The starting design is a 65-residue minibinder with three helices, set against a phosphoribosyltransferase domain-containing protein from Eubacteriales.

Target sequence: METVKAFRKEVAKITRALWYTDEEACVFCGRENGPICPACTTDYLHPELGRCKGCGKLIAITKLRCLDCEAGKGPKQLDQVTAWGHYSGGVREFVQNVKFNAHPREVMKIARPFSDWAIRQLPAADGIVAVPMHATRLAERGYNQAEVISSALHWELGLSILPGVERIEPTASQVPLSRQERLHNLQGAFVVRQPEYLEGRSVWLVDDVTTTGATLEAVAEVLRSSGVRSIFGLCLAAGLEKKLVPSQI

Starting design: MRRRLTREEIISMMRFLLRYIDNPDIVRKIEKVMKSDDLDELMDGLFRAYTFFMFHGLARIRARR

Folding the sequences together gives this model.
């Protein structure tokens, strides 16, 4: 009892120590008051564009789904997918800084604006599932960027972290894959180890970037099989559908 | 206003978290960072330990009731 209370107190102390920052400058340009100035919002986050509800791709604001999802070629296991910005320019640089062992704490700079945006985009959920990284890659990199992003959401929104999904692979392979090969080869790549934390729940499924939705789909498939009720994909960045008409904002 | 943590405070927090991290590669990386004189590197190390703890350590503790 006292040991559990002391443990929780120490965890809370560490949490509070990590999530306070003095930064007031815009995270993308560094020149304007933050966290993200209007110019950088326009240039990197594209509020004038919609997000395909099927895969999160940035599309014309007048559309609900991209061409691939309209044709039945997109992910099918998610109730909705969204993404904060286009994977280009300042958003790409930011994601790469978080992803490649340079500065994972950069996520703290966007925690509030990303979380505030996300709660306006997605239905409420019982908790967060981070897209898992294979143990070998986690050992090499030292952290999982999806877990880093998820910790920001946990801190800002109080959403529970829901464990129990792991990435496994039948064989270790580094061969580059096409879109269709990626969808096929991700079957069986994930497993739920602790379905008791997931069954009956509504979840935000979090990753850093989505392009085709293949990774989100593969994880969503095992979550569905474990009895998850609702699955909402959430990423920092996604692709852009060409042939956009961004005139209606 | 929140004061800056000292090196000793950051190291103490990292040692606490390391007690709940059983991945030897993660432990090795964190222990290497603990030798740094750069407070930003130490805070990055603390953040990495915290994130791993929250998703792999804490969940493991809860699962082993």
């Amino acid at each position: 009892m006292e040991t559990v209370k002391a443990f929780r107190k120490e965890v809370a102390k560490i949490t509070r120590a990590l999530w306070y920052t003095d930064e007031e400058a815009c995270v993308f340009c560094g020149r304007e008051n933050g966290p993200i100035c209007p110019a950088c919002t326009t240039d990197y986050l594209h509020p004038e564009l919609g997000r395909c509800k099927g895969c999160g791709k940035l599309i014309a604001i007048t559309k609900l789904r991209c061409l691939d999802c309209e044709a039945g070629k997109g992910p099918k296991q998610l109730d909705q997918v969204t993404a904060w910005g286009h994977y280009s320019g300042g958003v790409r640089e930011f994601v790469q800084n978080v992803k490649f062992n340079a500065h994972p704490r950069e996520v703290m700079k966007i925690a509030r604006p990303f979380s505030d945006w996300a709660i306006r985009q997605l239905p409420a959920a019982d908790g967060i599932v981070a897209v898992p990284m294979h143990a070998t890659r986690l050992a090499e990199r030292g952290y999982n960027q999806a877990e880093v992003i998820s910790s920001a959401l946990h801190w800002e929104l109080g959403l529970s972290i829901l464990p129990g999904v792991e990435r496994i692979e039948p064989t270790a392979s580094q061969v580059p894959l096409s879109r269709q090969e990626r969808l096929h080869n991700l079957q069986g790549a994930f497993v739920v180890r602790q379905p008791e934390y997931l069954e009956g729940r509504s979840v935000w499924l979090v990753d850093d970037v989505t392009t085709t939705g293949a990774t989100l789909e593969a994880v969503a498939e095992v979550l569905r099989s474990s009895g998850v009720r609702s699955i909402f994909g959430l990423c920092l960045a996604a692709g852009l559908e060409k042939k956009l008409v961004p005139s209606q904002i | 206003m929140r004061r800056r943590l000292t090196r000793e405070e950051i190291i103490s927090m990292m040692r606490f978290l390391l007690r709940y991290i059983d991945n030897p590669d993660i432990v090795r990386k964190i222990e290497k960072v603990m030798k740094s004189d750069d407070l930003d590197e130490l805070m990055d190390g603390l953040f990495r330990a915290y994130t791993f703890f929250m998703f792999h350590g804490l969940a493991r503790i809860r699962a082993r009731r």

All structures and binding effects described here are computed, not measured.

The binder's first helix lies along the target helix that carries Phe7, Val11 and Ile14. Its second helix meets the target from Leu138 to Gly142, and its long third helix runs from target Arg105 past Glu147 to Tyr197. Changes always refer to the binder.

Problem: Loop residue Arg2 touches target Tyr20 and hydrogen-bonds to the backbone of target Arg16, while Arg48 in the third helix rests on target Tyr143. What do p.Arg2Leu and p.Arg48Glu do?

Solution: The modelled interaction gets weaker than in the starting design. Both tyrosine contacts survive, but leucine cannot make the side-chain hydrogen bond, and binder Lys29 loses its bond to target Glu140. These losses may explain the result.

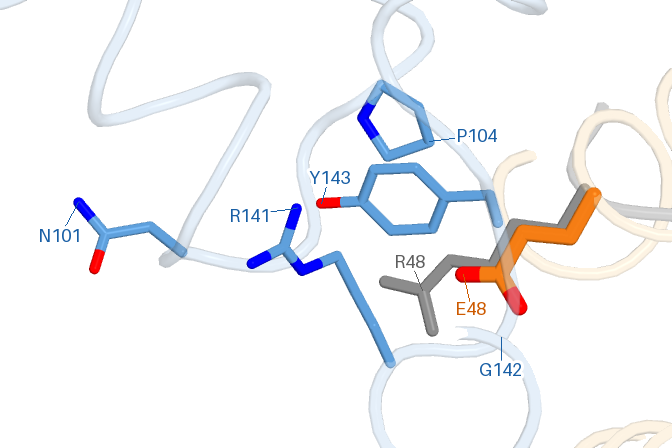
The p.Arg48Glu site, with the old side chain gray, the new one orange, and target residues including Pro104 and Tyr143 blue. Dashes in these pictures mark polar contacts in a single prediction; some don't hold up in repeat predictions, and the text doesn't count them.

Problem: Ile26 in the second helix touches target Leu138 and Gly142, and Thr51 in the third meets target Glu147 and Val148. How does the starting design respond to p.Ile26Met and p.Thr51Val?

Solution: The pair is predicted to stabilize the complex, making this the best design so far. Met26 touches only target Gly142, while Val51 keeps threonine's partners. Replacing a hydroxyl with a methyl may suit the nonpolar target Val148, though neither change is tested alone.

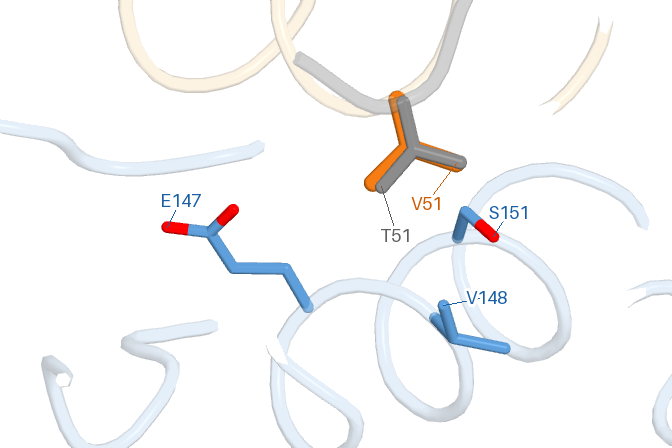
The p.Thr51Val site beside target Glu147, Val148 and Ser151.

Problem: Met13 in the first helix touches target Lys13, Ile14 and Ala17. In the third, Phe47 nestles among target Leu18, Trp19, Pro104, Arg105, Val107, Met108 and Val148, and Tyr50 hydrogen-bonds to target Thr15. What follows from p.Met13Tyr, p.Phe47Val and p.Tyr50His?

Solution: The modelled interaction weakens. Tyr13 and His50 preserve the old contacts, but Val47 reaches only target Pro104 and Arg105. An underfilled hydrophobic pocket is a plausible cause.

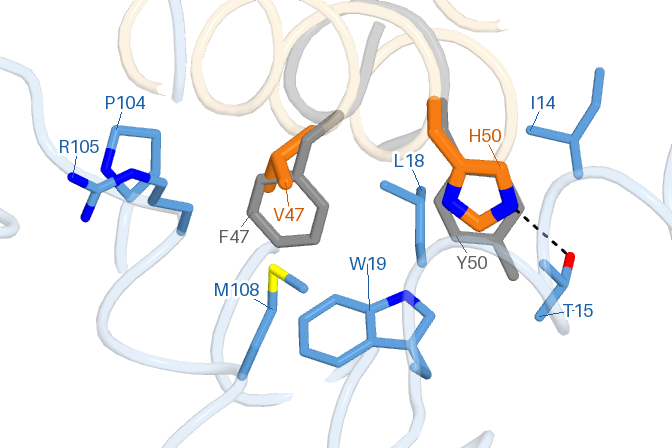
Changes p.Phe47Val and p.Tyr50His near target Thr15, Leu18, Trp19 and Pro104.

Problem: Asp25 in the second helix touches target Ala139. Binder Arg48 meets target Tyr143 and now bonds to the backbone of target Ala102, while Tyr50 contacts target Thr15 and Leu18. What about p.Asp25Arg, p.Arg48Ala and p.Tyr50Gln?

Solution: Predicted stability is about the same, and the changes are not kept. Ala48 gives up the backbone bond, while Gln50 hydrogen-bonds to target Thr15 and Trp19, so gains and losses may cancel.

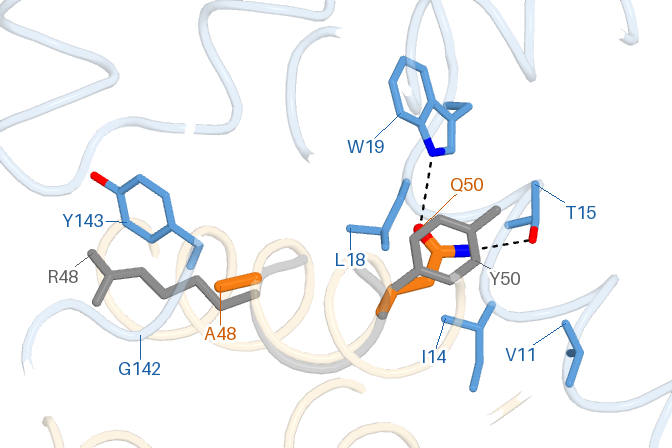
Changes p.Tyr50Gln and p.Arg48Ala with target Thr15, Trp19 and Tyr143.

Problem: Further along the third helix, Phe55 lies against target Ala130, Glu147, Ser150 and Ile161, and Ala63 grazes target Tyr197. How do p.Phe55Met and p.Ala63Tyr fare?

Solution: They are predicted to destabilize the complex. Tyr63 settles against target Pro163 and Tyr197, but Met55 misses target Ala130 and Ser150. Losing the broad ring at position 55 may outweigh the new packing.

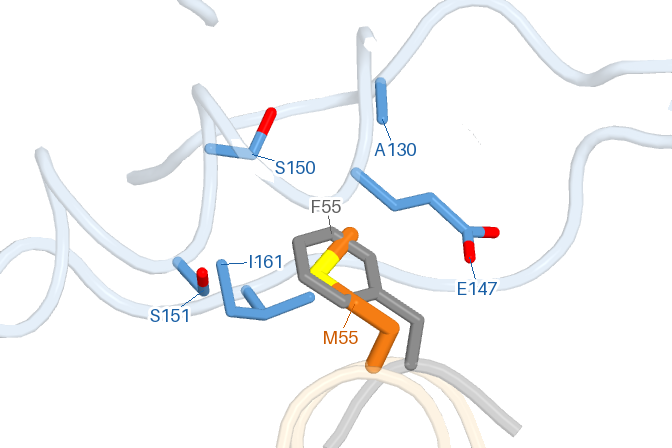
The p.Phe55Met site among target Ala130, Glu147, Ser150 and Ile161.

Problem: Binder Asp25 touches target Ala139. In the third helix, Met54 meets target His154 and Ile161, and Ile61 brushes target Phe7. What comes of p.Asp25Glu, p.Met54Ile and p.Ile61Met?

Solution: The modelled interaction is essentially unchanged, so the best design so far stands. Ile54 only skims its partners, and the other two keep similar contacts. Preserving charge and hydrophobic character probably limits the effect.

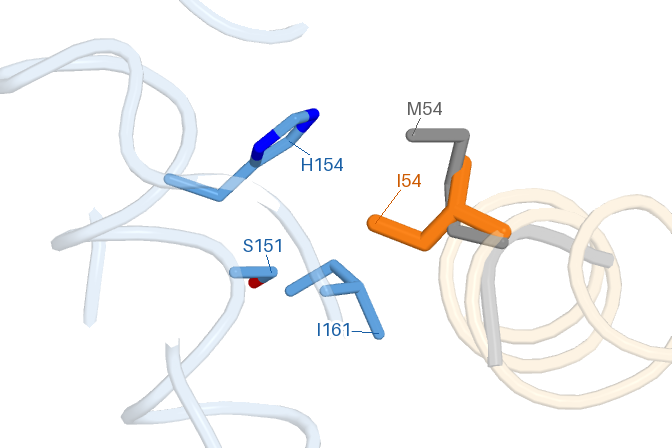
The p.Met54Ile site beside target Ser151, His154 and Ile161.

Problem: Leu17 in the first helix rests on target Ile14, and Leu46 in the third on target Leu18. What happens with p.Leu17Tyr and p.Leu46Phe?

Solution: The modelled interaction gets much weaker. Tyr17 shifts to target Val11, Phe46 adds target Thr15, and binder Met13 and Phe16 lose contacts. The larger rings may disturb how the first helix sits.

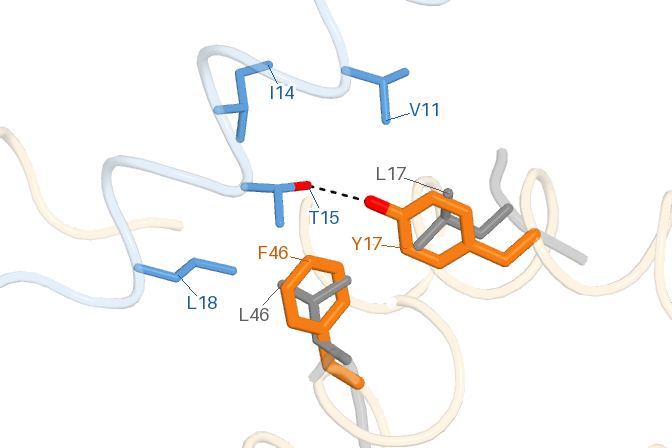
Changes p.Leu46Phe and p.Leu17Tyr against target Val11, Ile14, Thr15 and Leu18.

Problem: Binder Leu17 touches target Ile14, and a turn later binder Tyr20 touches target Phe7. What is the effect of p.Leu17Trp with p.Tyr20Met?

Solution: This variant is predicted to destabilize the complex. Trp17 trades target Ile14 for target Phe7, Glu10 and Val11, while binder Met13 and Phe16 again lose contacts. A bulky residue here seems to gain partners at its neighbours' expense.

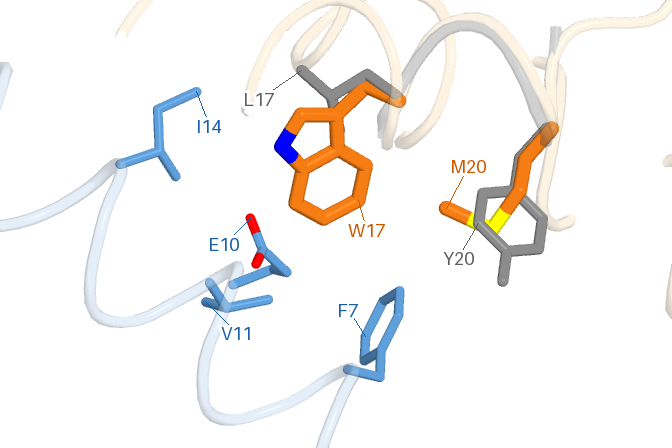
Changes p.Leu17Trp and p.Tyr20Met with target Phe7, Glu10, Val11 and Ile14.

Problem: Late in the third helix, Gly57 has no lasting target contact, Arg62 leans on target Tyr197, and Ala63 just reaches that same ring. What do p.Gly57Tyr, p.Arg62Lys and p.Ala63Tyr bring?

Solution: The modelled interaction gets stronger, and all three changes carry forward. Tyr57 meets target Phe7 and Tyr63 covers target Pro163 and Tyr197, while Lys62 loses contact. Added aromatic packing may help, as may replacing a flexible glycine within a helix, but the contributions cannot be separated.

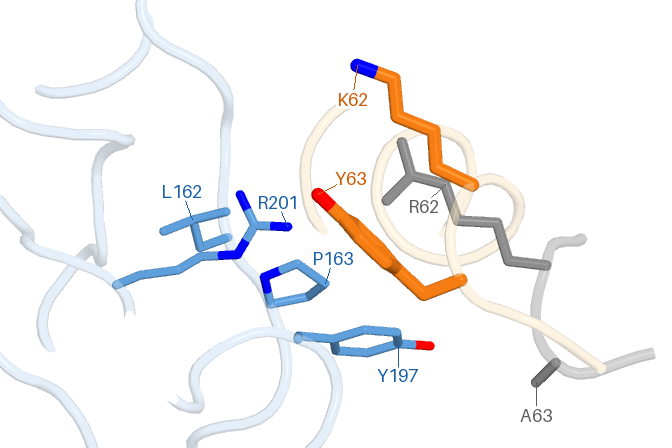
Changes p.Ala63Tyr and p.Arg62Lys near target Pro163 and Tyr197, with the old binder overlaid on the new pose.

Problem: Binder Met13 touches target Lys13, Ile14 and Ala17; binder Met26 meets target Gly142; and binder Met54 meets target Ile161. How do p.Met13Asp, p.Met26Val and p.Met54Gln compare?

Solution: Predicted stability holds roughly level, and the variant is set aside. Asp13 forms a salt bridge with target Lys13 but approaches the negative target Glu10, so attraction and repulsion may offset. Val26 touches target Leu138, and Gln54 hydrogen-bonds to target Ser151.

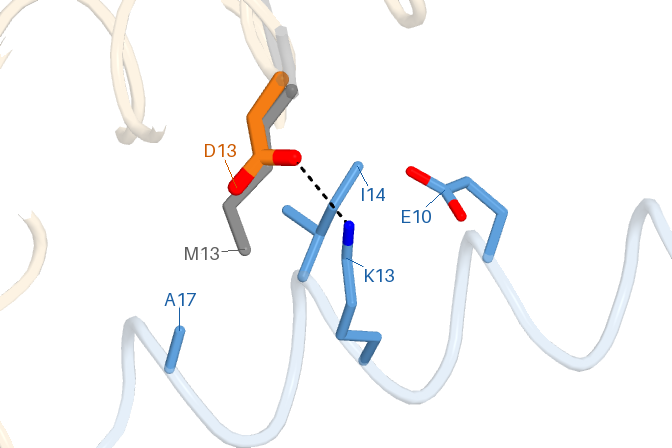
The p.Met13Asp site beside target Glu10, Lys13, Ile14 and Ala17.

Problem: Ile10 in the first helix has no steady partner. In the third, Phe47 fills the pocket by target Trp19, and His56 hydrogen-bonds to target Glu147. What results from p.Ile10Val, p.Phe47Val and p.His56Tyr?

Solution: They are predicted to destabilize the complex greatly. Tyr56 keeps the hydrogen bond, but Val47 loses target Leu18, Trp19, Val107 and Val148, and binder Asp44 loses its salt bridge to target Arg105. Poorer pocket filling probably contributes.

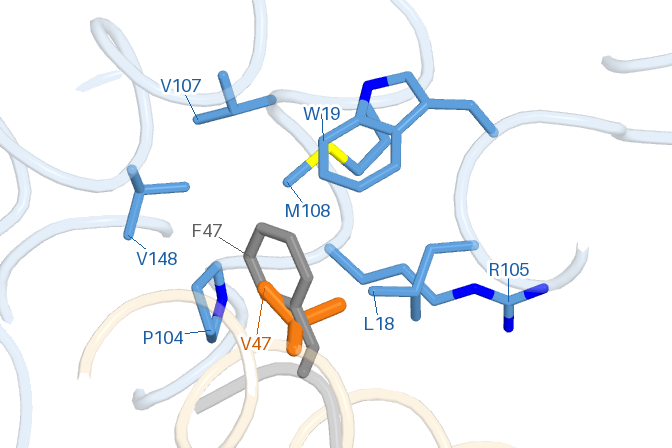
The p.Phe47Val site among target Leu18, Trp19, Val107 and Val148.

Problem: Loop residue Asn23 grazes target Ala139, binder Phe47 occupies its pocket, and binder Phe55 spans target Ala130, Glu147, Ser150, Ser151 and Ile161. Where do p.Asn23Phe, p.Phe47Val and p.Phe55Met lead?

Solution: The modelled interaction becomes weaker. Phe23 lies against target Ala135, Leu138 and Ala139, but Val47 and Met55 both cover less of the target. The new loop contacts apparently do not compensate.

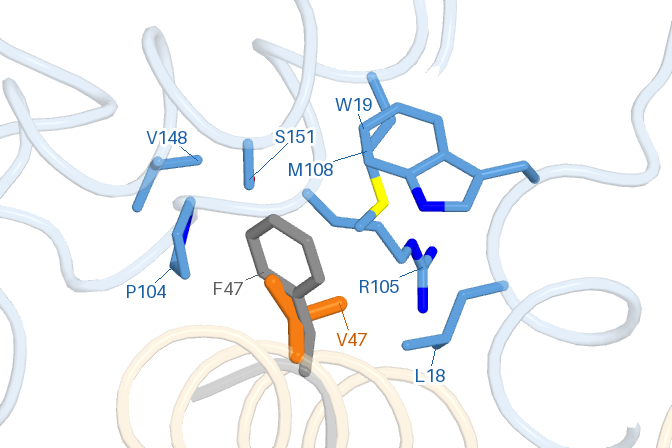
The p.Phe47Val site with target Trp19, Pro104, Arg105 and Met108.

Problem: Binder Phe47 reaches from target Pro104 across to Leu18 and Trp19, whereas the binder's terminal Arg65 has no regular partner. What do p.Phe47Val and p.Arg65Gln do?

Solution: The pair is predicted to destabilize the complex. Gln65 also stays free, while Val47 retains only target Pro104, Arg105 and Met108. With the other change outside the interface, the missing ring is the likely cause.

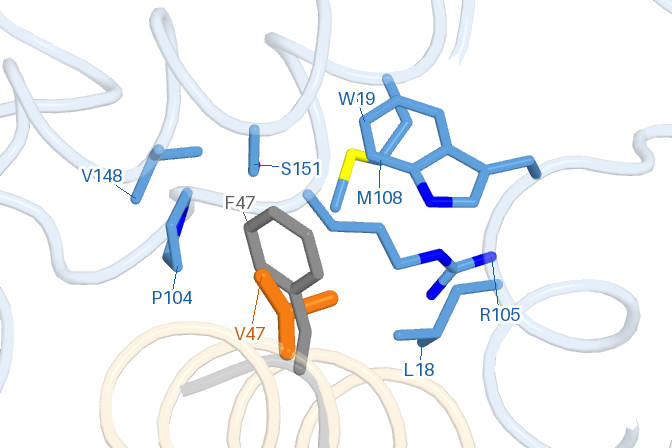
The p.Phe47Val site near target Leu18, Trp19, Met108 and Val148.

Problem: Binder Asn23 skims target Ala139, binder Phe47 sits in its pocket, and binder Arg48 touches target Pro104 and Tyr143. What about p.Asn23Phe, p.Phe47Val and p.Arg48Met?

Solution: The modelled interaction stays about as strong, and nothing carries forward. Val47 again loses pocket contacts, while Phe23 meets target Ala135 and Ala139, and binder Met48 meets target Gly142 and Tyr143. This packing may offset the loss, though the contacts do not settle it.

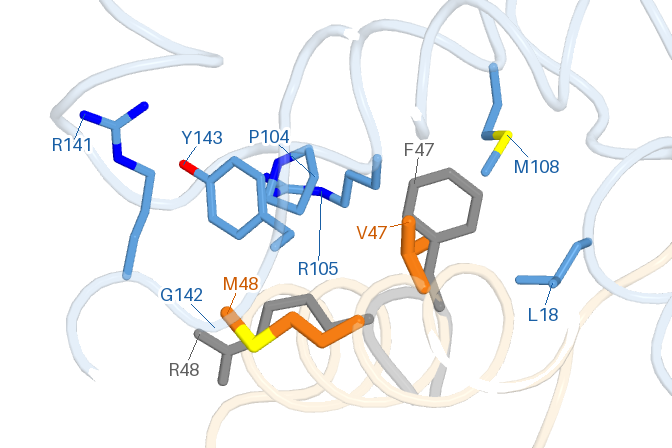
Changes p.Phe47Val and p.Arg48Met with target Pro104, Met108, Gly142 and Tyr143.

Problem: Binder Phe55 covers the patch around target Ala130 and Ile161, while binder Ile61 now has no persistent contact. How do p.Phe55Met and p.Ile61Val turn out?

Solution: A weaker modelled interaction results. Val61 remains free, Met55 misses target Ala130 and Ser151, and binder Met54 and Tyr63 also lose contacts. Flexible methionine appears to be a poor substitute for the flat ring.

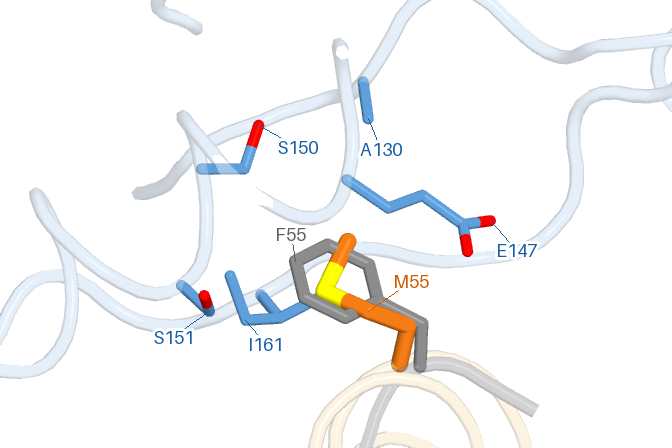
The p.Phe55Met site beside target Ala130, Ser150, Ser151 and Ile161.

Problem: Binder Phe47 fills the pocket by target Trp19, and its neighbour Arg48 rests on target Pro104 and Tyr143. What follows from p.Phe47Ile and p.Arg48Lys?

Solution: The changes are predicted to destabilize the complex sharply. Lys48 keeps its partners and adds target Ala102, but Ile47, like valine, reaches only target Pro104, Arg105 and Met108. Hydrophobicity without the ring's reach seems insufficient, although the contacts do not explain the size of the drop.

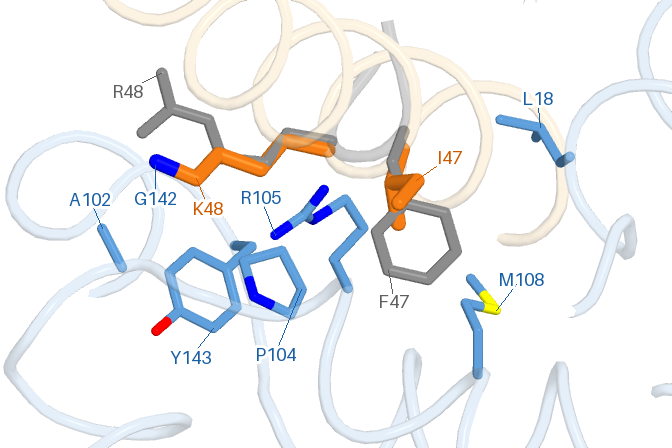
Changes p.Phe47Ile and p.Arg48Lys near target Ala102, Pro104, Met108 and Tyr143.

Problem: In the third helix, Phe47 sits in the pocket bordered by target Arg105, His56 bonds to target Glu147, and Leu58 touches target Phe7. What happens with p.Phe47Arg, p.His56Glu and p.Leu58Val?

Solution: The modelled interaction gets far weaker. Arg47 hydrogen-bonds to target Tyr20 but brings positive charge near target Arg105, Glu56 brings negative charge near target Glu147, and Val58 leaves target Phe7. Repulsion and lost packing probably combine.

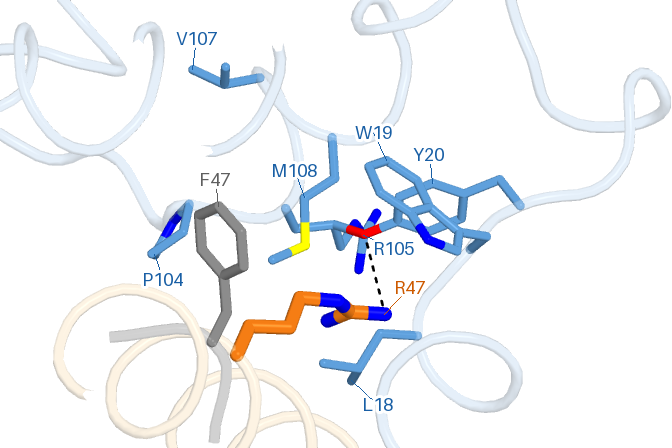
The p.Phe47Arg site among target Leu18, Tyr20, Arg105 and Met108.

Problem: Also in the third helix, Met43 touches target Arg105, Phe55 covers the patch beside target Glu147, and His56 bonds to that glutamate. How do p.Met43Leu, p.Phe55Lys and p.His56Lys fare?

Solution: They are predicted to destabilize the complex substantially. Leu43 keeps its contact. Lys55 forms a salt bridge with target Glu147 but abandons the rest of the patch, and Lys56 finds no stable partner. A charge pair apparently cannot replace the lost packing and hydrogen bond.

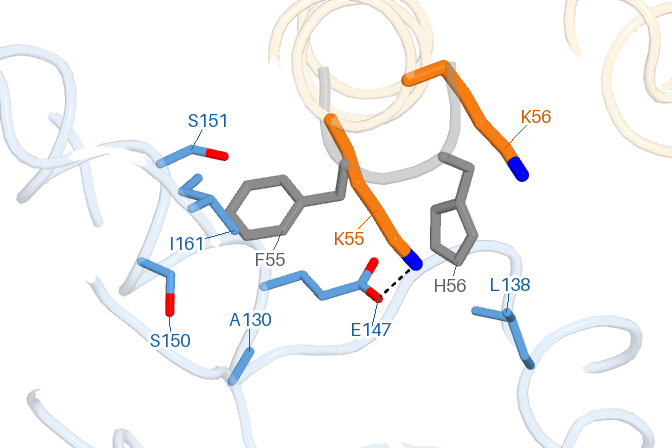
Changes p.Phe55Lys and p.His56Lys with target Ala130, Glu147 and Ile161.

The best design overall carries p.Ile26Met, p.Thr51Val, p.Gly57Tyr, p.Arg62Lys and p.Ala63Tyr. Its modelled interaction is far stronger than that of the starting design, and its interface is predicted with confidence.

Final design: MRRRLTREEIISMMRFLLRYIDNPDMVRKIEKVMKSDDLDELMDGLFRAYVFFMFHYLARIKYRR

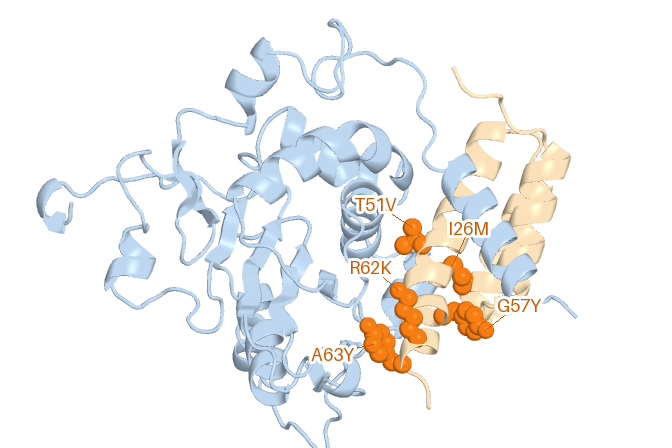
The whole final complex, with the target pale blue, the binder pale orange, and side chains that differ from the start as orange spheres.

Against this target, the predictions favor a third helix anchored by aromatic rings: binder Phe47 in the pocket lined by target Leu18, Trp19 and Met108, and binder Phe55 on the patch around target Ala130 and Ile161. They also favor binder Met26 with Val51, and the group of Tyr57, Lys62 and Tyr63, whose rings extend the packing to target Phe7, Pro163 and Tyr197. The best design retains the hydrogen bond from binder His56 to target Glu147 and a compact Leu17 against target Ile14. Binder positions 25 and 54 appear more tolerant.

The predictions generally disfavor nonaromatic replacements at binder positions 47 and 55, bulky rings at 17, and like charges beside target Arg105 or Glu147. Because every variant combines changes, each of these preferences is an inference, best supported where it recurs in different combinations.